# Redesigning a minibinder against a cytoplasmic protein from Massilia

The target was a cytoplasmic protein from the bacterium Massilia, possibly represented here by a single domain.

Target sequence: MTDLPPHRSSSMKPSFFTVRDNYPTRASVDRAALYKAIGWDALVGVTAYQNTCATRVSLALVRSGMRIPGRLAILKGEHKGSLIEPGHARLSILLQRRNLLGLPEVHRGGQARQAIGRRSGIVSFWHIQDGSGPEEGHIDIVFPDPHTVDGPACGSQCYWQAGEVWFWPLV

The starting design was an 85-residue helical minibinder: QSLYAAAFEAFLKFFQYLQNQAEDDDDADFDEKEAWADYQKFMSDNDIDYDDLDDDDREDLMDFFSDVFIALVAELQKKKKKKKK

A model of the two together, with the target as the first chain:
Amino acid sequence: MTDLPPHRSSSMKPSFFTVRDNYPTRASVDRAALYKAIGWDALVGVTAYQNTCATRVSLALVRSGMRIPGRLAILKGEHKGSLIEPGHARLSILLQRRNLLGLPEVHRGGQARQAIGRRSGIVSFWHIQDGSGPEEGHIDIVFPDPHTVDGPACGSQCYWQAGEVWFWPLV
Amino acid sequence: QSLYAAAFEAFLKFFQYLQNQAEDDDDADFDEKEAWADYQKFMSDNDIDYDDLDDDDREDLMDFFSDVFIALVAELQKKKKKKKK
Repeated sequence: MTDLPPHRSSSMKPSFFTVRDNYPTRASVDRAALYKAIGWDALVGVTAYQNTCATRVSLALVRSGMRIPGRLAILKGEHKGSLIEPGHARLSILLQRRNLLGLPEVHRGGQARQAIGRRSGIVSFWHIQDGSGPEEGHIDIVFPDPHTVDGPACGSQCYWQAGEVWFWPLV
Repeated sequence: QSLYAAAFEAFLKFFQYLQNQAEDDDDADFDEKEAWADYQKFMSDNDIDYDDLDDDDREDLMDFFSDVFIALVAELQKKKKKKKK
């Protein structure tokens, strides 16, 4: 027996507090625990699914009430049957839709950290080519660092050296 | 999209079966077209009609299958190269 159908006005952006509260951090939930919780046990050892960043952001958004037209289904737990997108690039592109997050701010030339400032939201890093992170990209939550006034922190990792950074503010 | 979720769940079970075959047989050799056909039969055996999925869902399953199948074959090729050392 399935739960009640989703609410018709699901196009509203969630608050950042709600998204952060629903974001599974790498410190609290490693890859094996993350995948086991959503019924993806078979993918733990698969190299193509070693990067969990888009899955974690997708889950945060789904748990916050968004409907994401992703490729893979949650198979276990409260949101069983909901779709999530495990790919950084595909998730970033689909979030641009008006009924999701809309067009992001795009920042190049190392200016994203300063431009985002003390705002919070979703951040996508493209073209991380210095060997410090995934070459194709990384997507994450971003928020003011409580220990500095000069820049934001990320839920898992920031890559401010990325050639191009997308930012969706959430209030 | 409960039908898609059922197909995806069946896929993960089928993939586990392939991984087990590869682990149990050093000479395992997988053809992607044959494996895809076997997966479709596995779905049918579990009362999941692949043809009832919409075109986007079928495309997503095929892409997902190809991604994990390529990874499986790459691991088998590494095993075969190390075997003759």

The site on the target combined helical residues (W40, A42, L43, R90), strand residues (R71, L72, A73, G81, L83) and loop residues, among them V46, A48, Y49, L75 and K80. It thus offered aromatic and aliphatic surface alongside several positive charges.

All structures and outcomes here were computed, so every effect on binding is a prediction, not a measurement. Each mutant was compared with its parent, the best design up to that point. Changes always refer to the binder.

## Y4→W + D60→E + D67→V

The first mutant enlarged an aromatic ring in helix 1, and in helix 3 lengthened one acid and made another hydrophobic. The starting design had no reliable placement on the target, so the old residues had no assignable contacts. The mutant ranked lower. It too lacked a dependable pose, and no single change could be blamed.

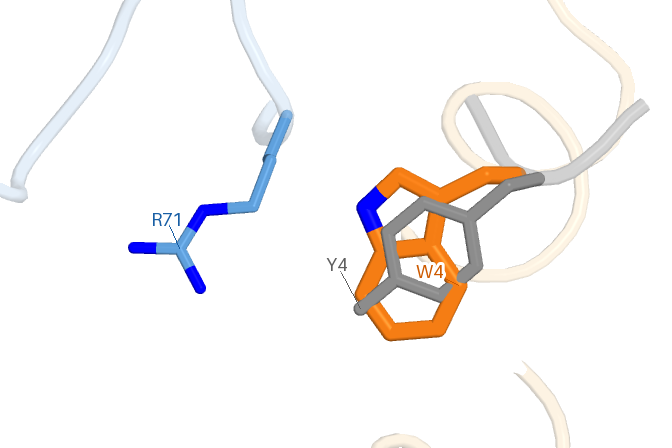
Y4→W near target R71, with the old binder laid onto the new pose; in all close-ups the old side chain is gray, the new one orange and target residues blue. Only one of the repeated predictions is pictured each time, with dashes for its possible hydrogen bonds; the text counts only contacts that most of the models share.

## F8→H + F64→P

Two phenylalanines with no known partners were replaced, one in helix 1 and one in helix 3. This pair ranked lower, again with uncertain docking. Histidine is more polar than phenylalanine and proline disrupts helical hydrogen bonding, so either could have been responsible.

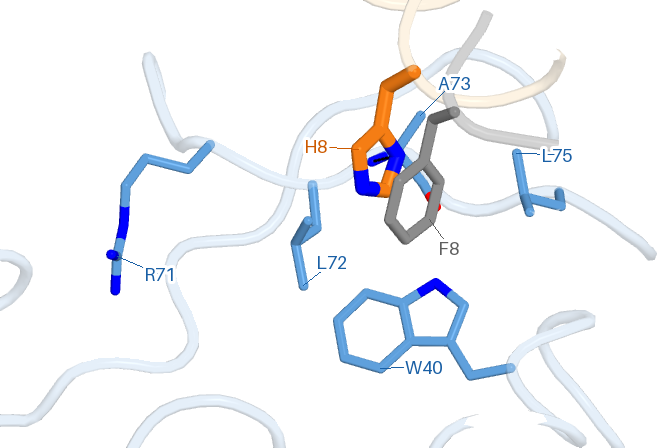
F8→H with target W40, R71, L72, A73 and L75.

## Q1→L

The glutamine at the binder's N-terminus, also without established contacts, became leucine. The ranking was essentially unchanged, and the parent was kept. A hydrophobic group at the chain's tip did not settle the pose.

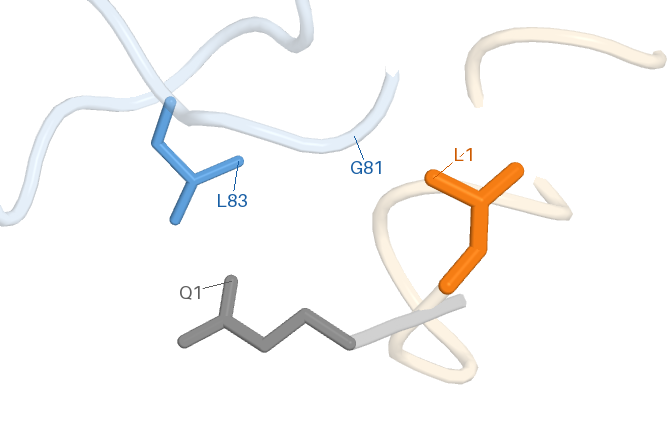
Q1→L with target G81 and L83.

## F8→R

Here the ring at binder position 8, its partners still undefined, gave way to a long, positive side chain. The mutant ranked lower and remained unreliably placed. Because this change came alone, it suggested that the position preferred a hydrophobic ring to a charge.

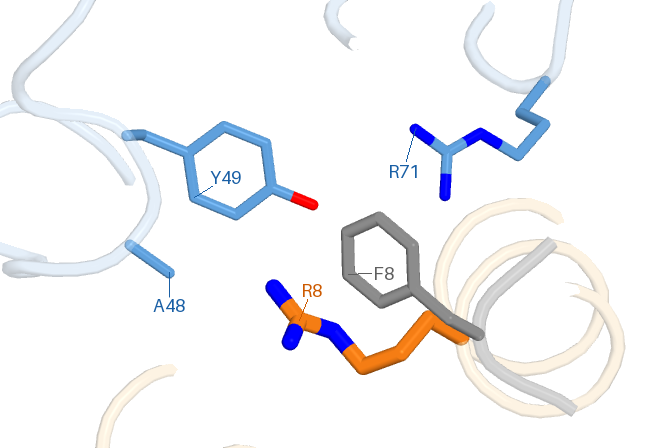
F8→R with target A48, Y49 and R71, the old binder laid onto the new pose.

## F8→W + D67→Y

Large aromatics entered helices 1 and 3 of the still unplaced binder. Together they ranked below the parent. No trustworthy pose emerged to show whether the extra bulk at position 8 or the loss of the acid at 67 mattered more.

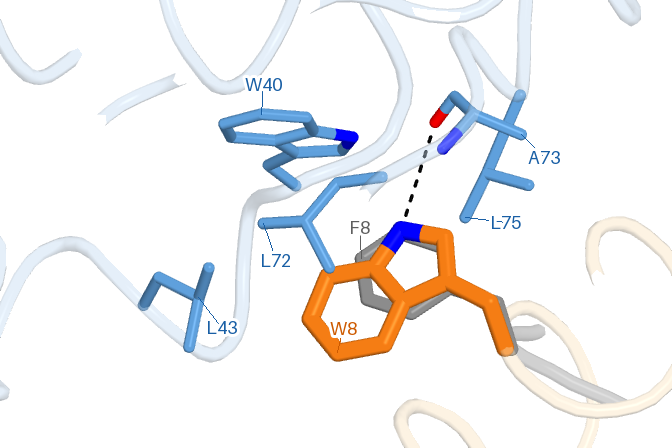
F8→W with target W40, L43, L72, A73 and L75.

## L12→Q

Binder L12, one helical turn beyond F8 and likewise without assigned contacts, became a polar residue of similar size. A lower ranking followed. The pose stayed uncertain, but the result hinted that this face of helix 1 needed to be hydrophobic.

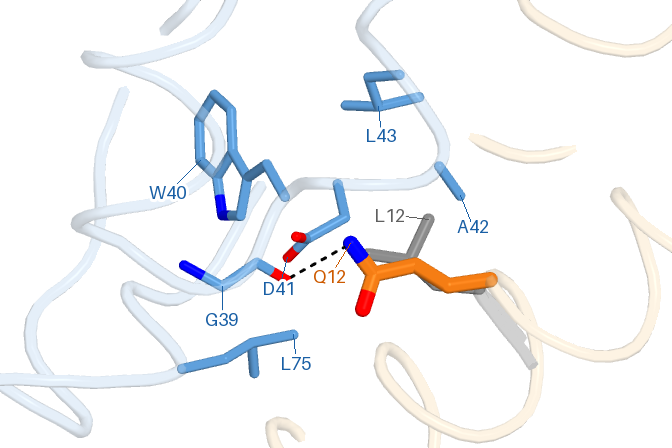
L12→Q with target G39, W40, D41, A42, L43 and L75.

## D60→N

In helix 3, an aspartate with no defined partner became its neutral amide. This mutant ranked higher and became the parent. The binder now had a credible pose, with N60 resting against target R71.

An acid might seem the natural partner for arginine. However, the binder was already rich in acids, and an amide costs less to remove from water than a carboxylate does. Either consideration may have favored asparagine, though the contact alone did not establish why.

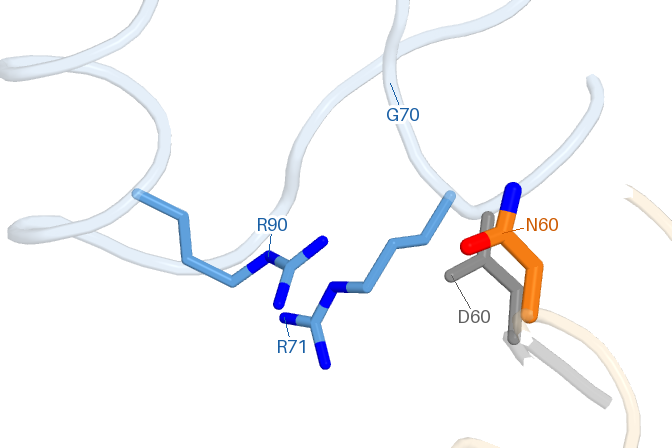
D60→N with target G70, R71 and R90.

## Y4→K + L12→Y

In the new parent, Y4 lay against target R71 and L83 and hydrogen-bonded to the R71 backbone, while binder L12 nestled against target W40 and L43. Replacing both made the design rank far lower, and the pose became unreliable. Lysine would put a positive charge beside the target's arginine, and tyrosine might crowd the space leucine had filled. The two effects could not be separated.

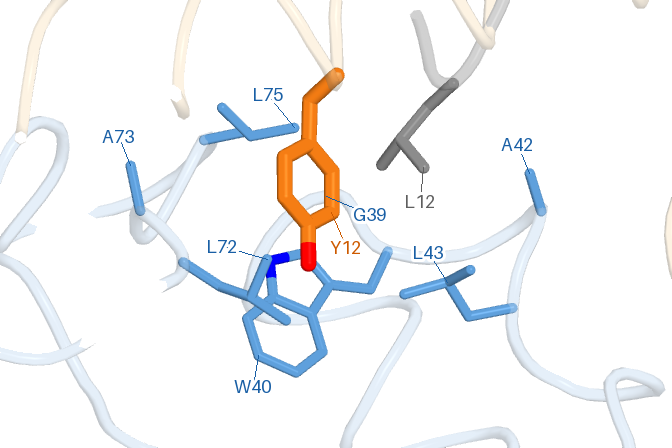
L12→Y with target G39, W40, A42, L43, L72, A73 and L75.

## F15→N

Farther along helix 1, F15 covered target V46. With asparagine in its place, the design ranked lower. The new residue only grazed target A42 and V46, probably because a small polar amide could not cover this nonpolar patch as the ring had.

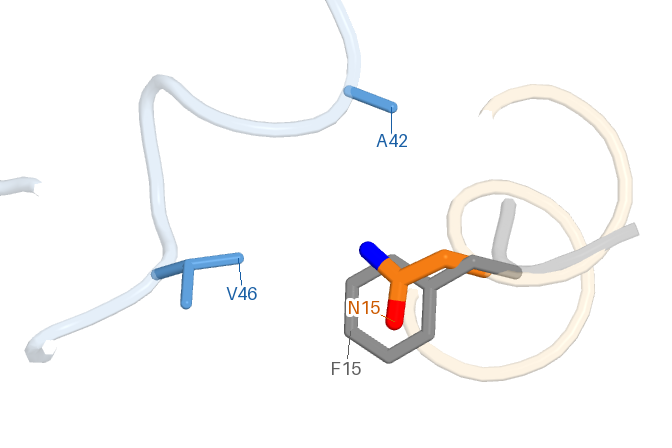
F15→N with target A42 and V46.

## Q1→W + Q19→M + N60→Y

Binder Q1 brushed target K80, Q19 in helix 1 brushed target A42 and V46, and N60 lay against target R71. The triple mutant ranked lower. W1 gained packing against target L75 and K80, but M19 only skimmed A42, and Y60 left R71 for a marginal contact with R90. The gain at the terminus apparently failed to offset the other effects.

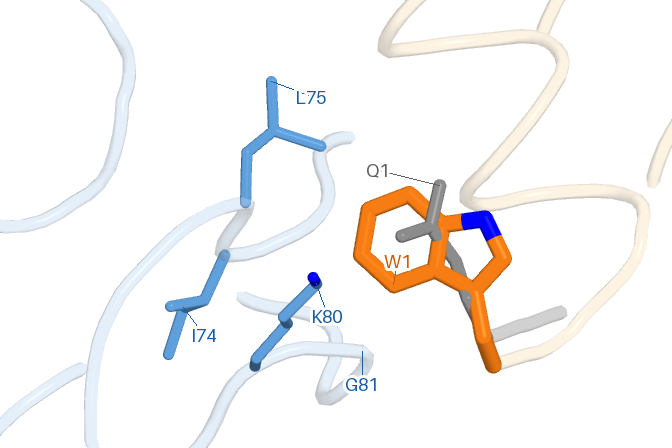
Q1→W with target I74, L75, K80 and G81.

## F64→I + E75→L

Both changes lay in helix 3. Binder F64 touched target L43, Y49 and L72, whereas binder E75 had no persistent contact. The mutant ranked far higher and took over as the parent.

I64 retained only target L72, and the binder's new L75 made no steady contact. Nearby, however, binder D67 now packed against target A48 and Y49 and hydrogen-bonded to Y49. The compact isoleucine may have let the helix settle closer to that loop, although a contribution from E75→L could not be excluded.

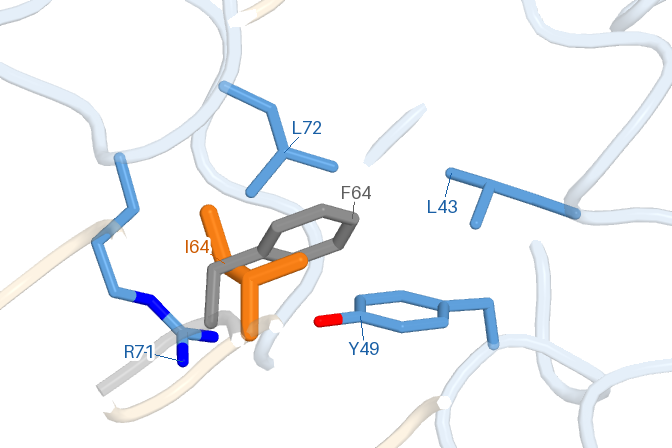
F64→I with target L43, Y49, R71 and L72.

## F15→Y + Q19→G + N60→W

In this parent, F15 lay over target A42 and V46, Q19 hydrogen-bonded to the A42 backbone, and N60 met target R71. Changing all three gave a far lower ranking. Y15 kept both partners and W60 reached target R71 and R90, but G19 lost contact. Glycine removed a hydrogen bond and tends to weaken helices, making it a plausible cause, though the added hydroxyl at 15 or bulk at 60 might also have hurt.

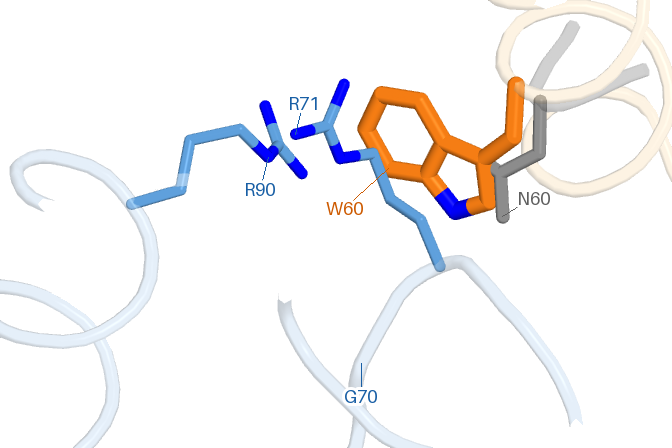
N60→W with target G70, R71 and R90.

## F8→K + F15→V

Binder F8 sat among target W40, L72, A73 and L75, and F15 covered target A42 and V46. The double mutant ranked far below its parent and could no longer be placed reliably. Putting a charge in a hydrophobic cluster while shrinking a second contact probably stripped helix 1 of much of its hold.

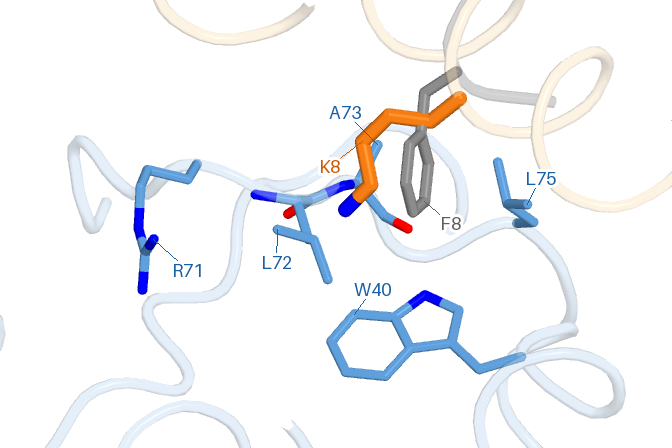
F8→K with target W40, R71, L72, A73 and L75, the mutant laid onto the earlier design's pose.

## I64→M

Binder I64, which leaned on target L72, became the longer, unbranched methionine. This single change ranked far lower. M64 still touched L72, but binder D67 lost both its packing and its hydrogen bond with target Y49. Like phenylalanine before it, methionine may have reached too far to let D67 engage. Shape seemed to matter here, beyond hydrophobicity.

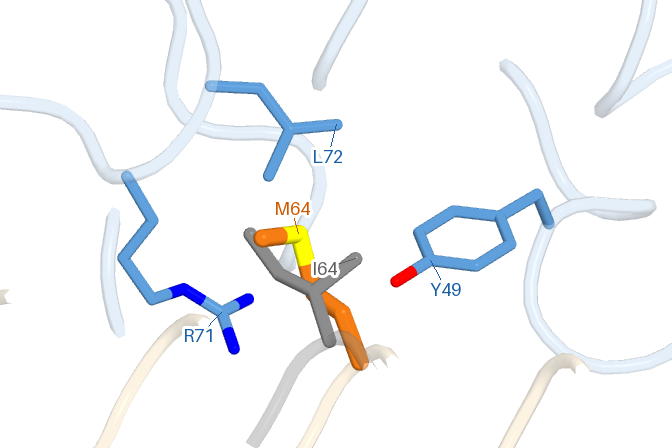
I64→M with target Y49, R71 and L72.

## Q1→N + N60→D

This mutant shortened Q1, which barely reached target K80, and restored the original acid in place of N60, beside target R71. It ranked lower. N1 grazed target G81 and L83, while D60 touched R71 without forming a salt bridge. That agreed with the earlier preference for a neutral amide, although the terminal change was not tested separately.

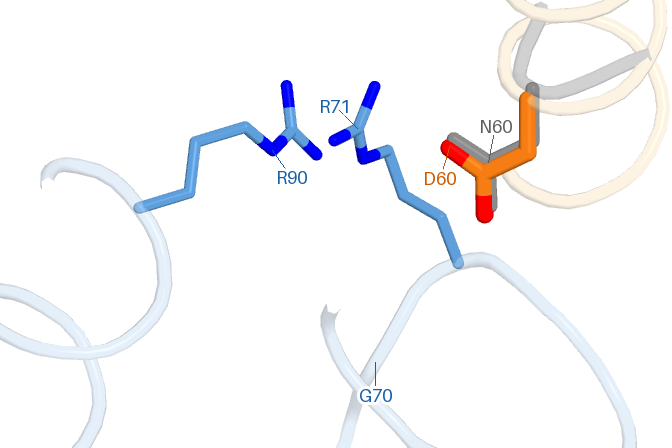
N60→D with target G70, R71 and R90.

## D57→E + A71→S + K84→R

Of these three helix 3 residues, only binder A71 consistently touched the target, at V46. The combination ranked higher, and all three changes were carried forward. Binder S71 kept the V46 contact, while E57 and R84 formed no lasting ones. The contacts did not explain the gain. Glutamate favors helices more than aspartate does, so an effect within the binder was possible.

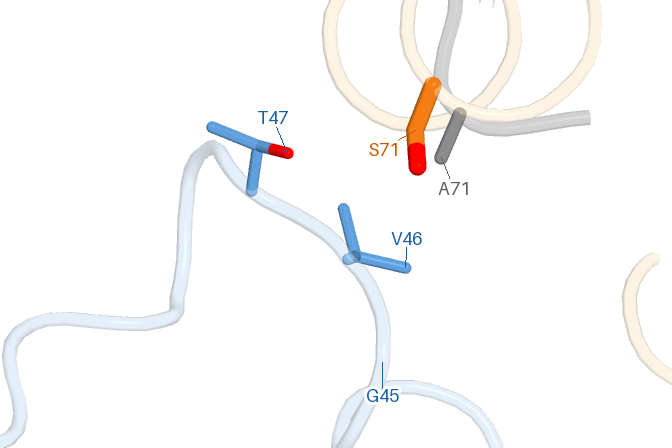
A71→S with target G45, V46 and T47.

## E9→A

Binder E9, in helix 1, rested against target L75. Trimming it to alanine left the ranking about the same, and the parent was retained. A9 still touched that leucine, suggesting that the contact needed only the base of the side chain.

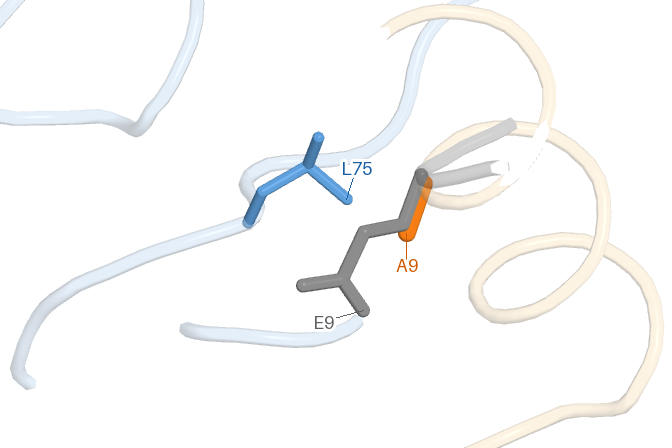
E9→A with target L75.

## The resulting design

The best design was the D57→E + A71→S + K84→R mutant, which also inherited D60→N and F64→I + E75→L. It ranked far higher than the start, and its interface was predicted with confidence.

Final sequence: QSLYAAAFEAFLKFFQYLQNQAEDDDDADFDEKEAWADYQKFMSDNDIDYDDLDDDERENLMDIFSDVFISLVALLQKKKKKKRK

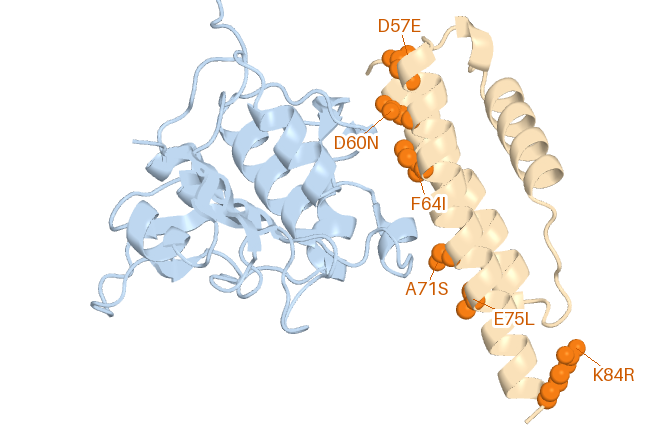
The whole final complex, with the target pale blue, the binder pale orange and side chains that differ from the start as orange spheres.

## What this target wants from a binder

On helix 1, the predictions favored a largely hydrophobic stripe. Binder Y4 supplied a ring against target R71 and L83, plus a hydrogen bond to the R71 backbone. F8 and L12 shared target W40 and L75, with F8 also reaching L72 and A73, and L12 reaching L43. Binder F15 covered target A42 and V46, and Q19 added a hydrogen bond to the A42 backbone. Positions 1 and 9 were more forgiving.

On helix 3, they favored a neutral amide at 60 beside target R71 and a compact, branched hydrophobe at 64 against target L72. Acids served where they had specific partners: binder D63 formed a salt bridge with target R90, and D67 a hydrogen bond with target Y49. Binder V68 and the small S71 completed the packing around target V46.

The predictions argued against a charge at binder position 8, polar residues at 12 or 15, an acid at 60 and methionine at 64. Larger aromatics at 4, 8, 12 or 60 and glycine at 19 appeared only in lower-ranking combinations, so the case against them was less certain. Overall, the models favored side chains that fitted their patch and let neighboring residues reach the target, even when they made fewer contacts themselves.